Engineer: The target is a 2Fe-2S ferredoxin-type domain-containing protein from Pseudomonadota.

Target sequence: MAKINYRLADGTDQVVDVPQGWSLMEGAVKNGLRGILADCGGACSCATCQVVIPDDWLARLSPASEEEEAMMEFAAEPQSGSRLSCQIPVTDAMDGMVVQLPKTQLI

Starting antibody Fv: VH: QVQLQQPGAELVKPGASVKLSCKASGYKFEFQKMHWVKQRPGHGLEWIGEIFPARGDTNYNEKIQKKATLTADKSSSTAFMQLSSLTSEDSAVYYCARLNNLPVMDVWGAGTTVTVSS VL: DILLTQSPAILSVSPGERVSFSCRASQSVKKKLHWYQQRTNGSPRLLIKYAKILNSGIPSRFSGSGSGTDFTLSINSVESEDIANYYCQQLASKPITFGSGTKLEIK

Predicted complex (target, then binder):
């Protein structure tokens, strides 16, 4: 279990416990967070699961795969630290991690 | 190993309905969309629709007369497609295909052959 | 709807020859173009994802290229097990669409 702080676009935080081995997307969907669109739970425009990872946490994650990088070009306004939440497995080392949800997930 | 199991054949009469199943194993069923694709002889592959099992959200191909209703049962990891008011033009192979998180349809079932005849 | 036009409908080649399959989209799909093989009585098998990325377990004689509207699947030395229909598929826009297919025959 890790406590993940999902920071919504409006600035509010939702802290949820996410089991190790679940993705950040799975944690959000299971806990009813609507800032990550379920359409990216495998959507055609999968960039709908985009999150922004703060720099201090980003450096501790595995790099994006070739497939994730190719998919990111379709994200709505990708930023420094943008990742696909479905591609980031939660580990116990991520306890207290902040995950920023963007205002829009669509291009 | 991700697998999608479909029954091999269904024989139905015109005007009837059939409910096709797609049993998934080897992944978290509720978090990946399931797609359905029709293949008639000589007509290639035609997308029918999709379902997100975690929430039950569906999207259908709006360019086709709607014959299909998609449902999912999370407890049995099974997706369903009900086809209604069947005609001979609905005779086809119907595939389920998992959309992974990239996304891409990376795993397909073996298909169910639906034959509509009197 | 994005129309995918595959040409030619039938390719007939000798074993060991190089073969190329063409897929043209009616509007840009960027790199969201995937290739499938379907053998007689088989289900579709993913070959190439995102125009050029070889799927796991696919022989290296298969390759893909293209972006936007013009895409190519190639087999650099055709083998007898490559007898099949080949389909392109776009995931850029719903409805999801497939090309009409190209049948590969071995002389």
């Amino acid at each position: 279990m890790a406590k993940i702080n999902y920071r919504l676009a409006d600035g509010t935080d939702q802290v949820v416990d996410v089991p190790q081995g679940w993705s950040l997307m799975e944690g959000a969907v299971k806990n009813g967070l609507r800032g990550i669109l379920a359409d990216c739970g495998g959507a055609c425009s999968c960039a709908t699961c985009q999150v922004v990872i703060p720099d201090d946490w980003l450096a501790r994650l595995s790099p994006a795969s070739e497939e994730e990088e190719a998919m990111m070009e379709f994200a709505a306004e990708p930023q420094s630290g943008s990742r696909l939440s479905c591609q980031i497995p939660v580990t116990d080392a991520m306890d207290g991690m902040v995950v920023q949800l963007p205002k829009t997930q669509l291009i | 190993q991700v697998q999608l199991q479909q029954p091999g054949a269904e024989l139905v009469k015109p005007g009837a309905s059939v409910k096709l199943s797609c049993k998934a194993s080897g992944y978290k069923f509720e978090f990946q969309k399931m797609h359905w694709v029709k293949q008639r002889p000589g007509h290639g592959l035609e997308w029918i629709g999709e379902i997100f099992p975690a929430r039950g959200d569906t999207n259908y191909n709006e360019k086709i007369q709607k014959k299909a209703t998609l449902t999912a049962d999370k407890s049995s990891s099974t997706a369903f497609m009900q086809l209604s008011s069947l005609t001979s033009e609905d005779s086809a192979v119907y595939y389920c295909a998992r959309l992974n998180n990239l996304p891409v349809m990376d795993v397909w079932g073996a298909g169910t052959t639906v034959t509509v005849s009197s | 709807d994005i129309l995918l036009t595959q040409s030619p409908a039938i390719l007939s080649v000798s074993p060991g020859e190089r073969v190329s399959f063409s897929c043209r989209a009616s509007q840009s799909v960027k790199k969201k173009l995937h290739w499938y093989q379907q053998r007689t009585n088989g289900s579709p098998r993913l070959l190439i994802k995102y125009a050029k990325i070889l799927n796991s377990g696919i022989p290296s004689r298969f390759s893909g290229s293209g972006s936007g509207t013009d895409f190519t699947l190639s087999i650099n030395s055709v083998e007898s097990e490559d007898i099949a229909n080949y389909y392109c598929q776009q995931l850029a826009s719903k409805p999801i669409t497939f090309g009409s297919g190209t049948k590969l025959e071995i002389k």

All structures and binding outcomes here are computed predictions, with nothing measured experimentally.

Numbering sequentially along each chain, the first trial is VH F31P in CDR-H1 with VL K30Q in CDR-L1. What happens?

Analyst: The starting design has no reliable pose, so neither old residue has known contacts. The variant is predicted to bind worse. It cannot be placed reliably either, leaving the drop unexplained. The start remains the parent sequence.

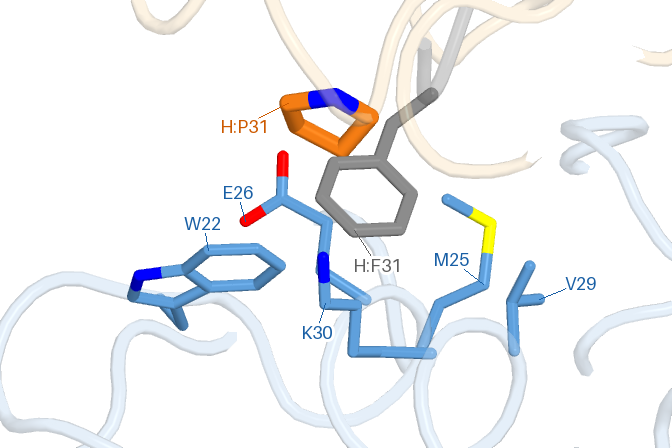
VH F31P near target Trp22, Glu26 and Val29, with the old side chain gray, the new one orange and target residues blue. These views use one predicted model apiece and draw its polar contacts as dashes; the text goes by what most predictions agree on, which may be fewer bonds.

Engineer: What about VH N59Y in CDR-H2 with VH L102G in CDR-H3, again without known contacts?

Analyst: This is a better predicted binder and becomes the parent sequence. A pose emerges in which VH Gly102 grazes target Met71 and VH Tyr59 makes no lasting contact. Glycine may let the loop settle, but the contacts explain little.

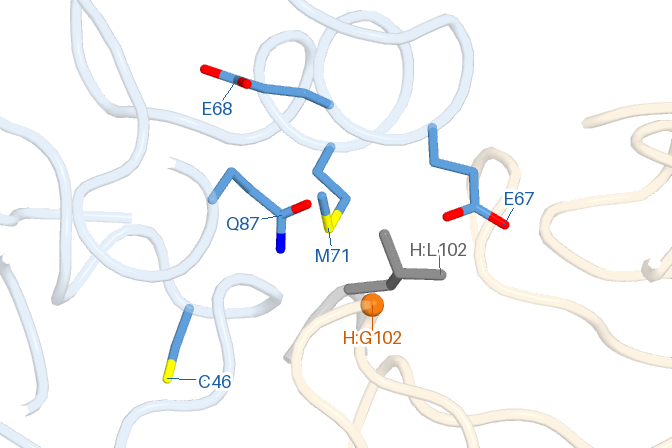
VH L102G near target Glu67, Met71 and Gln87.

Engineer: Next is VH R55V with VL Y50E. VH Arg55 in CDR-H2 brushes target Val29, and VL Tyr50 in CDR-L2 rests on target Met71 and Phe74.

Analyst: The pair is predicted to bind far worse and is dropped. No dependable pose remains. Glutamate probably suits a nonpolar patch flanked by acidic residues poorly, though the valine may share the blame.

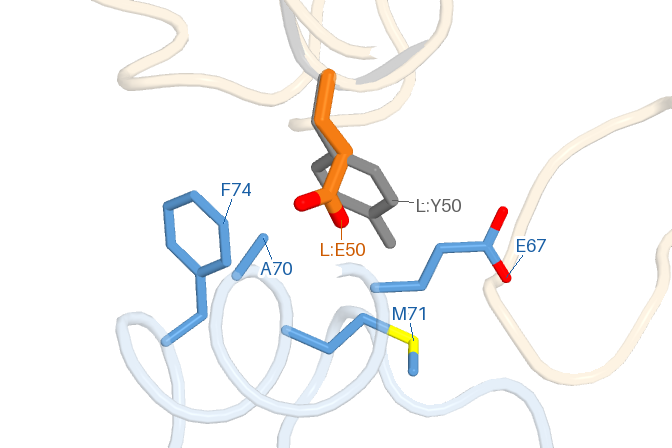
VL Y50E laid onto the parent's pose, near target Glu67, Met71 and Phe74.

Engineer: And VH K28R/R55Y? VH Lys28 in CDR-H1 hydrogen-bonds to the target's Gly21 backbone, lies against Trp22 and salt-bridges Glu26. VH Arg55 still only brushes target Val29.

Analyst: That gives a far better predicted binder, and both changes carry forward. VH Arg28 keeps the lysine's contacts. VH Tyr55 hydrogen-bonds to the target's Val29 backbone and covers Val29, Arg34 and Leu37. Nearby, VH Phe52 gains target Leu37 and VH Asp57 pairs with target Arg34. The tyrosine seems the likelier cause, offering a broad ring with a polar tip, but it is not tested alone.

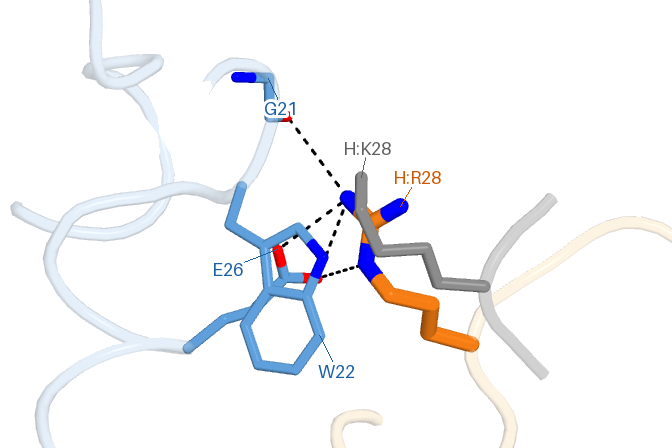
VH K28R near target Gly21, Trp22 and Glu26.

Engineer: How does VL Y50L/I96F fare? VL Tyr50 sits on target Met71 and Phe74, and VL Ile96 in CDR-L3 on target Cys44.

Analyst: It is predicted to bind about as well, so the parent sequence stays. The pose shifts, VL Leu50 meets target Glu67, and VL Phe96 finds no steady partner. CDR-H3 gains target Gln87 while losing Cys86 and Ser45, so the rearrangement may roughly balance out.

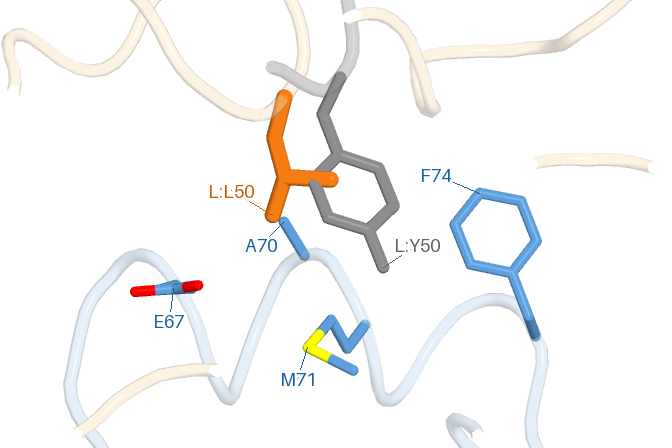
VL Y50L near target Glu67, Met71 and Phe74.

Engineer: Now VH R28V/Y55I. The arginine holds target Gly21, Trp22 and Glu26, and the tyrosine holds target Val29, Arg34 and Leu37.

Analyst: The result is a far poorer predicted binder, with no trustworthy pose, and is discarded. Neither branched side chain can form a hydrogen bond or salt bridge, so two anchors probably disappear together.

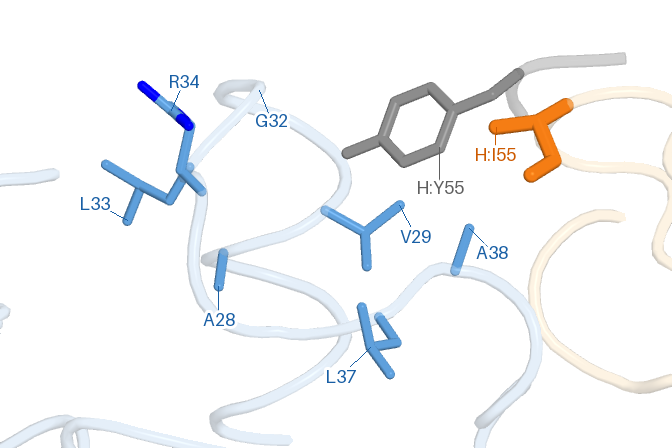
VH Y55I near target Val29, Arg34 and Leu37.

Engineer: What of VH F52L/P103N? VH Phe52 in CDR-H2 presses on target Val29 and Leu37, and VH Pro103 in CDR-H3 on target Ser45.

Analyst: This variant is predicted to bind worse and is set aside. VH Leu52 only grazes target Leu37, while VH Asn103 skims target Cys44, Cys46, Thr48 and Met71. Firm packing gives way to glancing touches, which may outweigh new hydrogen bonds from VH Asn101 to target Cys86 and Gln87.

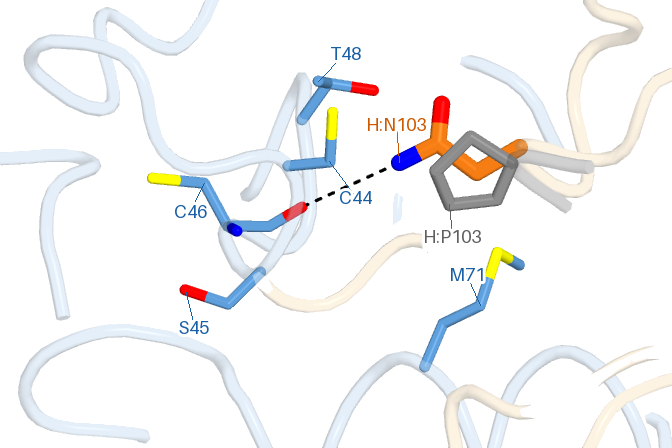
VH P103N near target Cys44, Ser45 and Met71.

Engineer: Consider VL K32M/K94S. VL Lys32 in CDR-L1 hydrogen-bonds to target Ser45 and touches Phe74. VL Lys94 in CDR-L3 lies on target Gly42 and Cys44, with a backbone hydrogen bond to the glycine.

Analyst: It is a better predicted binder and the new parent sequence. VL Met32 packs against target Ser45 and Phe74 without the hydrogen bond. VL Ser94 bonds to the target's Gly41 backbone and touches Ala43. VH Tyr59 and VH Pro103 also gain packing, while VL loses contacts with target Cys44. An uncharged side chain may sit more comfortably against target Phe74, though either change could be responsible.

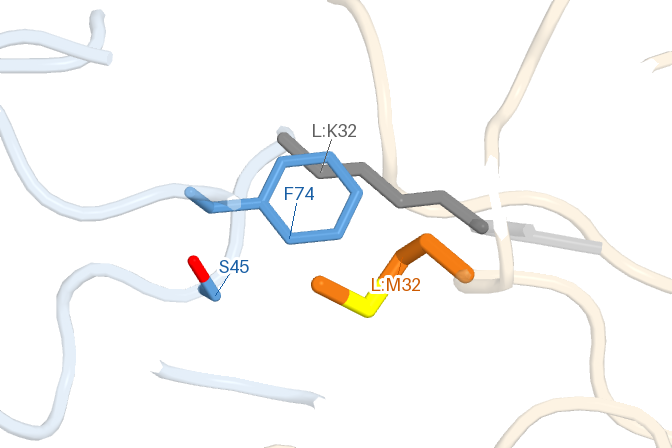
VL K32M near target Ser45 and Phe74.

Engineer: Then VH F31D/Y55D. VH Phe31 spans target Trp22, Glu26, Val29 and Lys30, and VH Tyr55 keeps its packing and its bond to target Val29.

Analyst: This one is predicted to bind far worse and is not kept. The pose becomes uncertain. Short, charged aspartates probably cannot replace two rings around target Val29, and one may repel target Glu26.

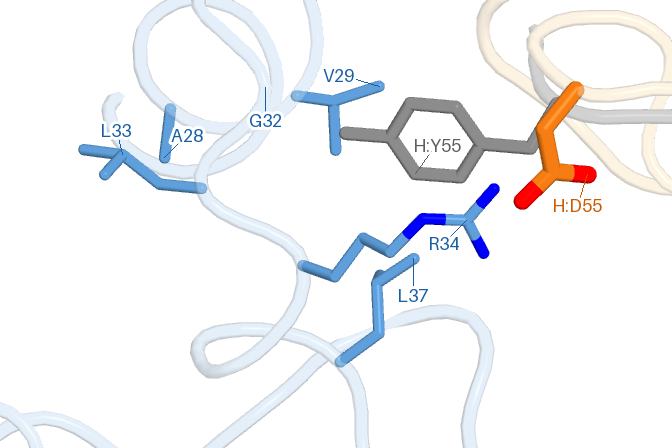
VH Y55D laid onto the parent's pose, near target Val29, Arg34 and Leu37.

Engineer: And VH G102N with VL Y50F? The glycine grazes target Met71, and the tyrosine now covers target Glu67, Ala70 and Met71.

Analyst: Predicted binding is essentially unchanged, as is the parent sequence. VH Asn102 reaches target Glu67, and VL Phe50 keeps all the tyrosine's partners, suggesting that the hydroxyl is dispensable here.

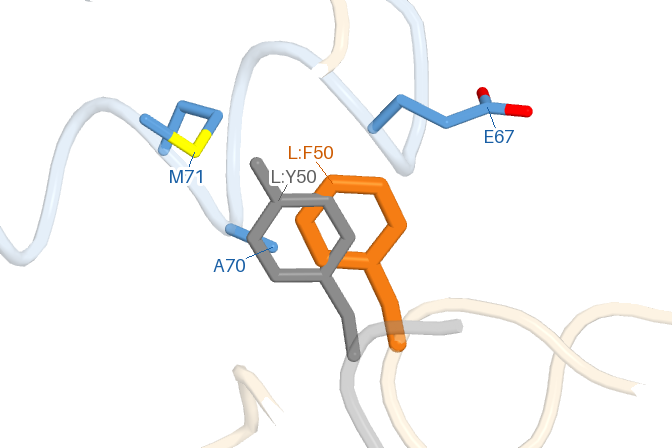
VL Y50F near target Glu67, Ala70 and Met71.

Engineer: What about VH F31Q/Y55F? VH Phe31 lies across target Trp22, Glu26, Val29 and Lys30. VH Tyr55 covers target Val29, Arg34 and Leu37 and makes its backbone bond.

Analyst: They make a far poorer predicted binder and are dropped. VH Gln31 bonds to the target's Glu26 backbone but gives up Trp22 and Lys30. VH Phe55 keeps the packing and adds target Gly32, but loses the hydrogen bond. The missing ring at 31, the missing hydroxyl at 55, or both could explain it.

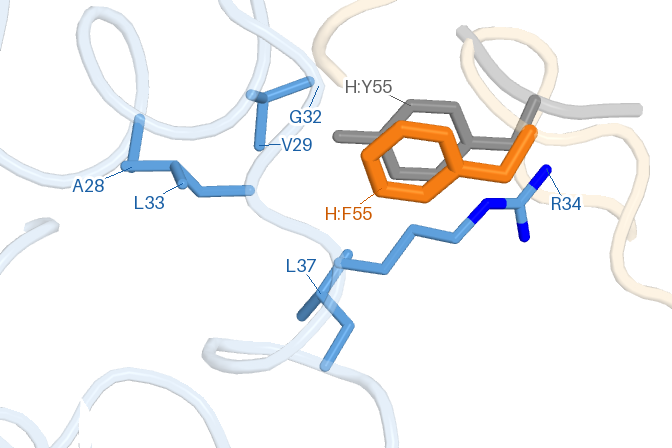
VH Y55F near target Val29, Gly32, Arg34 and Leu37.

Engineer: Next comes VH R28Q/F31Y. The arginine rests on target Trp22 and salt-bridges Glu26, and the phenylalanine has the same four partners.

Analyst: This is predicted to bind far worse, so the parent sequence stands. VH Gln28 only brushes target Trp22 and Glu26, and VH Tyr31 loses target Lys30. Salt bridges from VH Glu30 to target Lys30 and from VL Lys52 to target Glu66 also vanish. Since position 31 keeps most of its packing, the lost charge at 28 is a plausible cause, though not isolated.

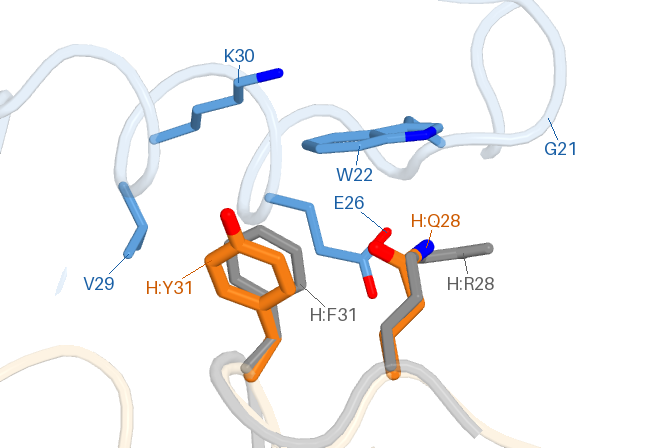
VH R28Q/F31Y near target Trp22, Glu26, Val29 and Lys30.

Engineer: How about VH Y59E with VL S93A? VH Tyr59 now hydrogen-bonds to target Asp39 and lies on Gly41 and Gly42. VL Ser93 in CDR-L3 skims target Ala43.

Analyst: The variant is predicted to bind much the same and is not adopted. VH Glu59 retains only target Gly42, and VL Ala93 has no stable contact. These loop contacts appear to contribute little.

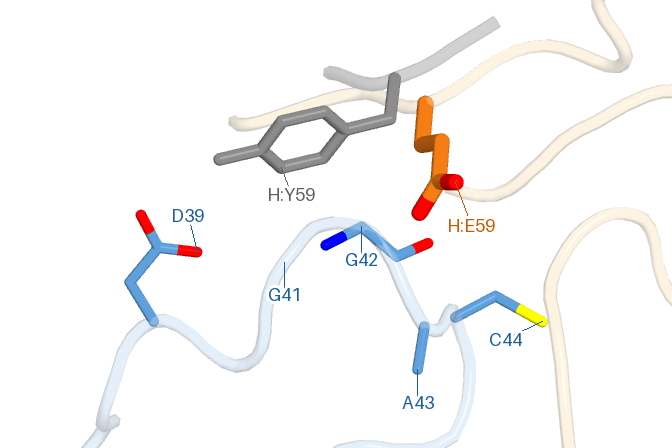
VH Y59E near target Asp39, Gly41 and Gly42.

Engineer: And VH N100M/P103Q in CDR-H3? The asparagine has no steady partner, and the proline now rests on target Met71.

Analyst: It is a comparable predicted binder, leaving the parent sequence in place. VH Met100 stays unengaged. VH Gln103 keeps target Met71 and adds Cys46 and a bond to the Ser45 backbone. VL Ser94 loses its bond to target Gly41, perhaps offsetting that.

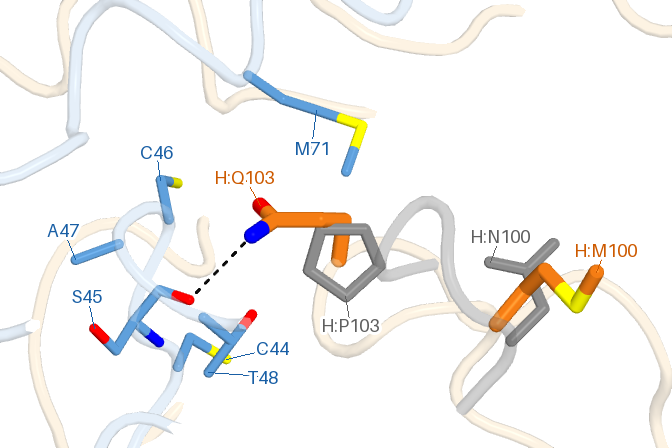
VH N100M/P103Q near target Ser45, Cys46 and Met71.

Engineer: What happens with VH A54Y/G102H? VH Ala54 in CDR-H2 just reaches target Val29, and VH Gly102 just reaches target Met71.

Analyst: The pair is predicted to bind worse and is left behind. VH Tyr54 packs on target Val29 and Lys30, bonding to the latter's backbone. VH His102 meets target Glu67 and bonds to Gln87. These additions do not explain the decline, but the loss of VH Glu30's salt bridge to target Lys30 might.

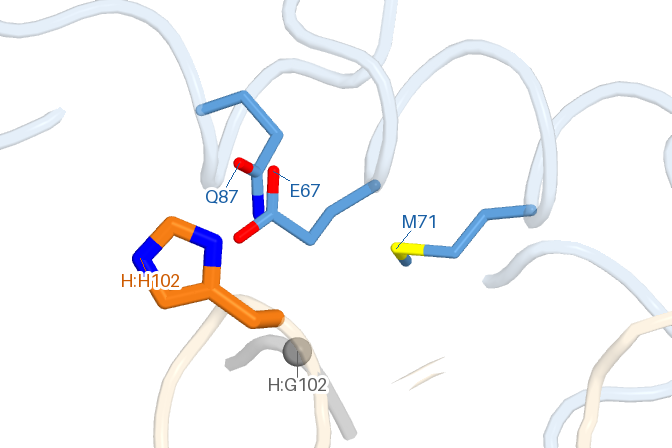
VH G102H near target Glu67, Met71 and Gln87.

Engineer: Now VH Y55N/G102S. The tyrosine grips target Val29, Arg34 and Leu37, while the glycine grazes target Met71.

Analyst: That is a poorer predicted binder, and the parent sequence holds. VH Ser102 hydrogen-bonds to target Glu67, but VH Asn55 makes no lasting contact. Asparagine is probably too short to stand in for the tyrosine.

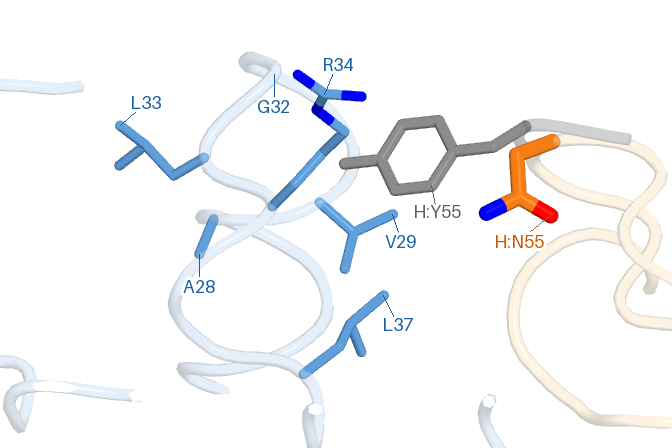
VH Y55N near target Val29, Arg34 and Leu37.

Engineer: What about VH P103R with VL Y50W? The proline touches target Met71, and the tyrosine covers target Glu67, Ala70 and Met71.

Analyst: This variant is predicted to bind better, and both changes are kept. VH Arg103 packs on target Ala47 and Met71 without a salt bridge. VL Trp50 covers target Ala70, Met71 and Phe74, and VH Asn101 gains a bond to the target's Cys86 backbone. The larger side chains may enclose target Met71 more fully, though their shares cannot be separated.

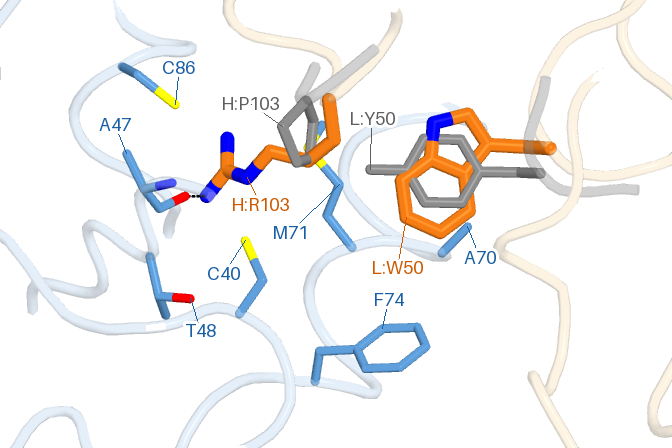
VH P103R and VL Y50W near target Ala47, Ala70, Met71 and Phe74.

Engineer: Which design is best overall?

Analyst: That last one, a far better predicted binder than the start, with a confidently modelled interface. It carries VH K28R/R55Y/N59Y/L102G/P103R and VL K32M/Y50W/K94S.

Final sequence: VH: QVQLQQPGAELVKPGASVKLSCKASGYRFEFQKMHWVKQRPGHGLEWIGEIFPAYGDTYYNEKIQKKATLTADKSSSTAFMQLSSLTSEDSAVYYCARLNNGRVMDVWGAGTTVTVSS VL: DILLTQSPAILSVSPGERVSFSCRASQSVKKMLHWYQQRTNGSPRLLIKWAKILNSGIPSRFSGSGSGTDFTLSINSVESEDIANYYCQQLASSPITFGSGTKLEIK

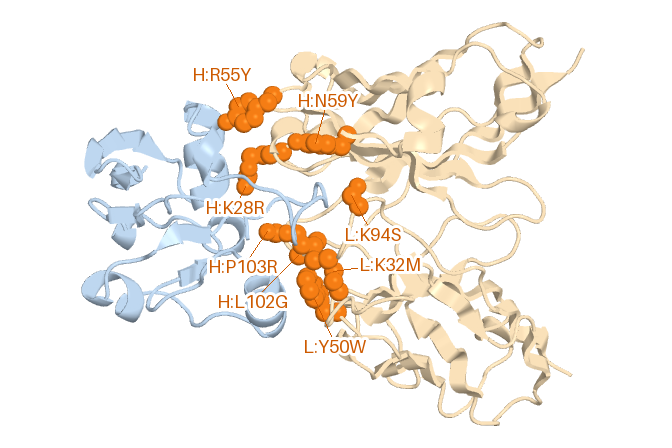
The final complex, with the target pale blue, the binder pale orange and side chains that differ from the start as orange spheres.

Engineer: What does this target want from a binder?

Analyst: The predictions favor covering two helical patches, though paired changes make each residue's role an inference. Around target Val29, they favor phenylalanine at VH 31 and VH 52, and tyrosine at VH 55 for packing plus a backbone hydrogen bond. Complementary charges frame those rings: VH Arg28, Glu30 and Asp57 pair with target Glu26, Lys30 and Arg34, respectively.

Around target Met71 and Phe74, they favor large side chains with nonpolar surface: VL Trp50, VL Met32 and the long stem of VH Arg103. VL Lys49 and VL Lys52 meet target Glu67 and Glu66, while VH Asn101 holds target Cys86 and Gln87.

The predictions argue against removing the charge at VH 28, replacing the rings at VH 31, 52 or 55, or placing an acid at VL 50. Added bulk at VH 54 and VH 102 brings more contacts without better predicted binding.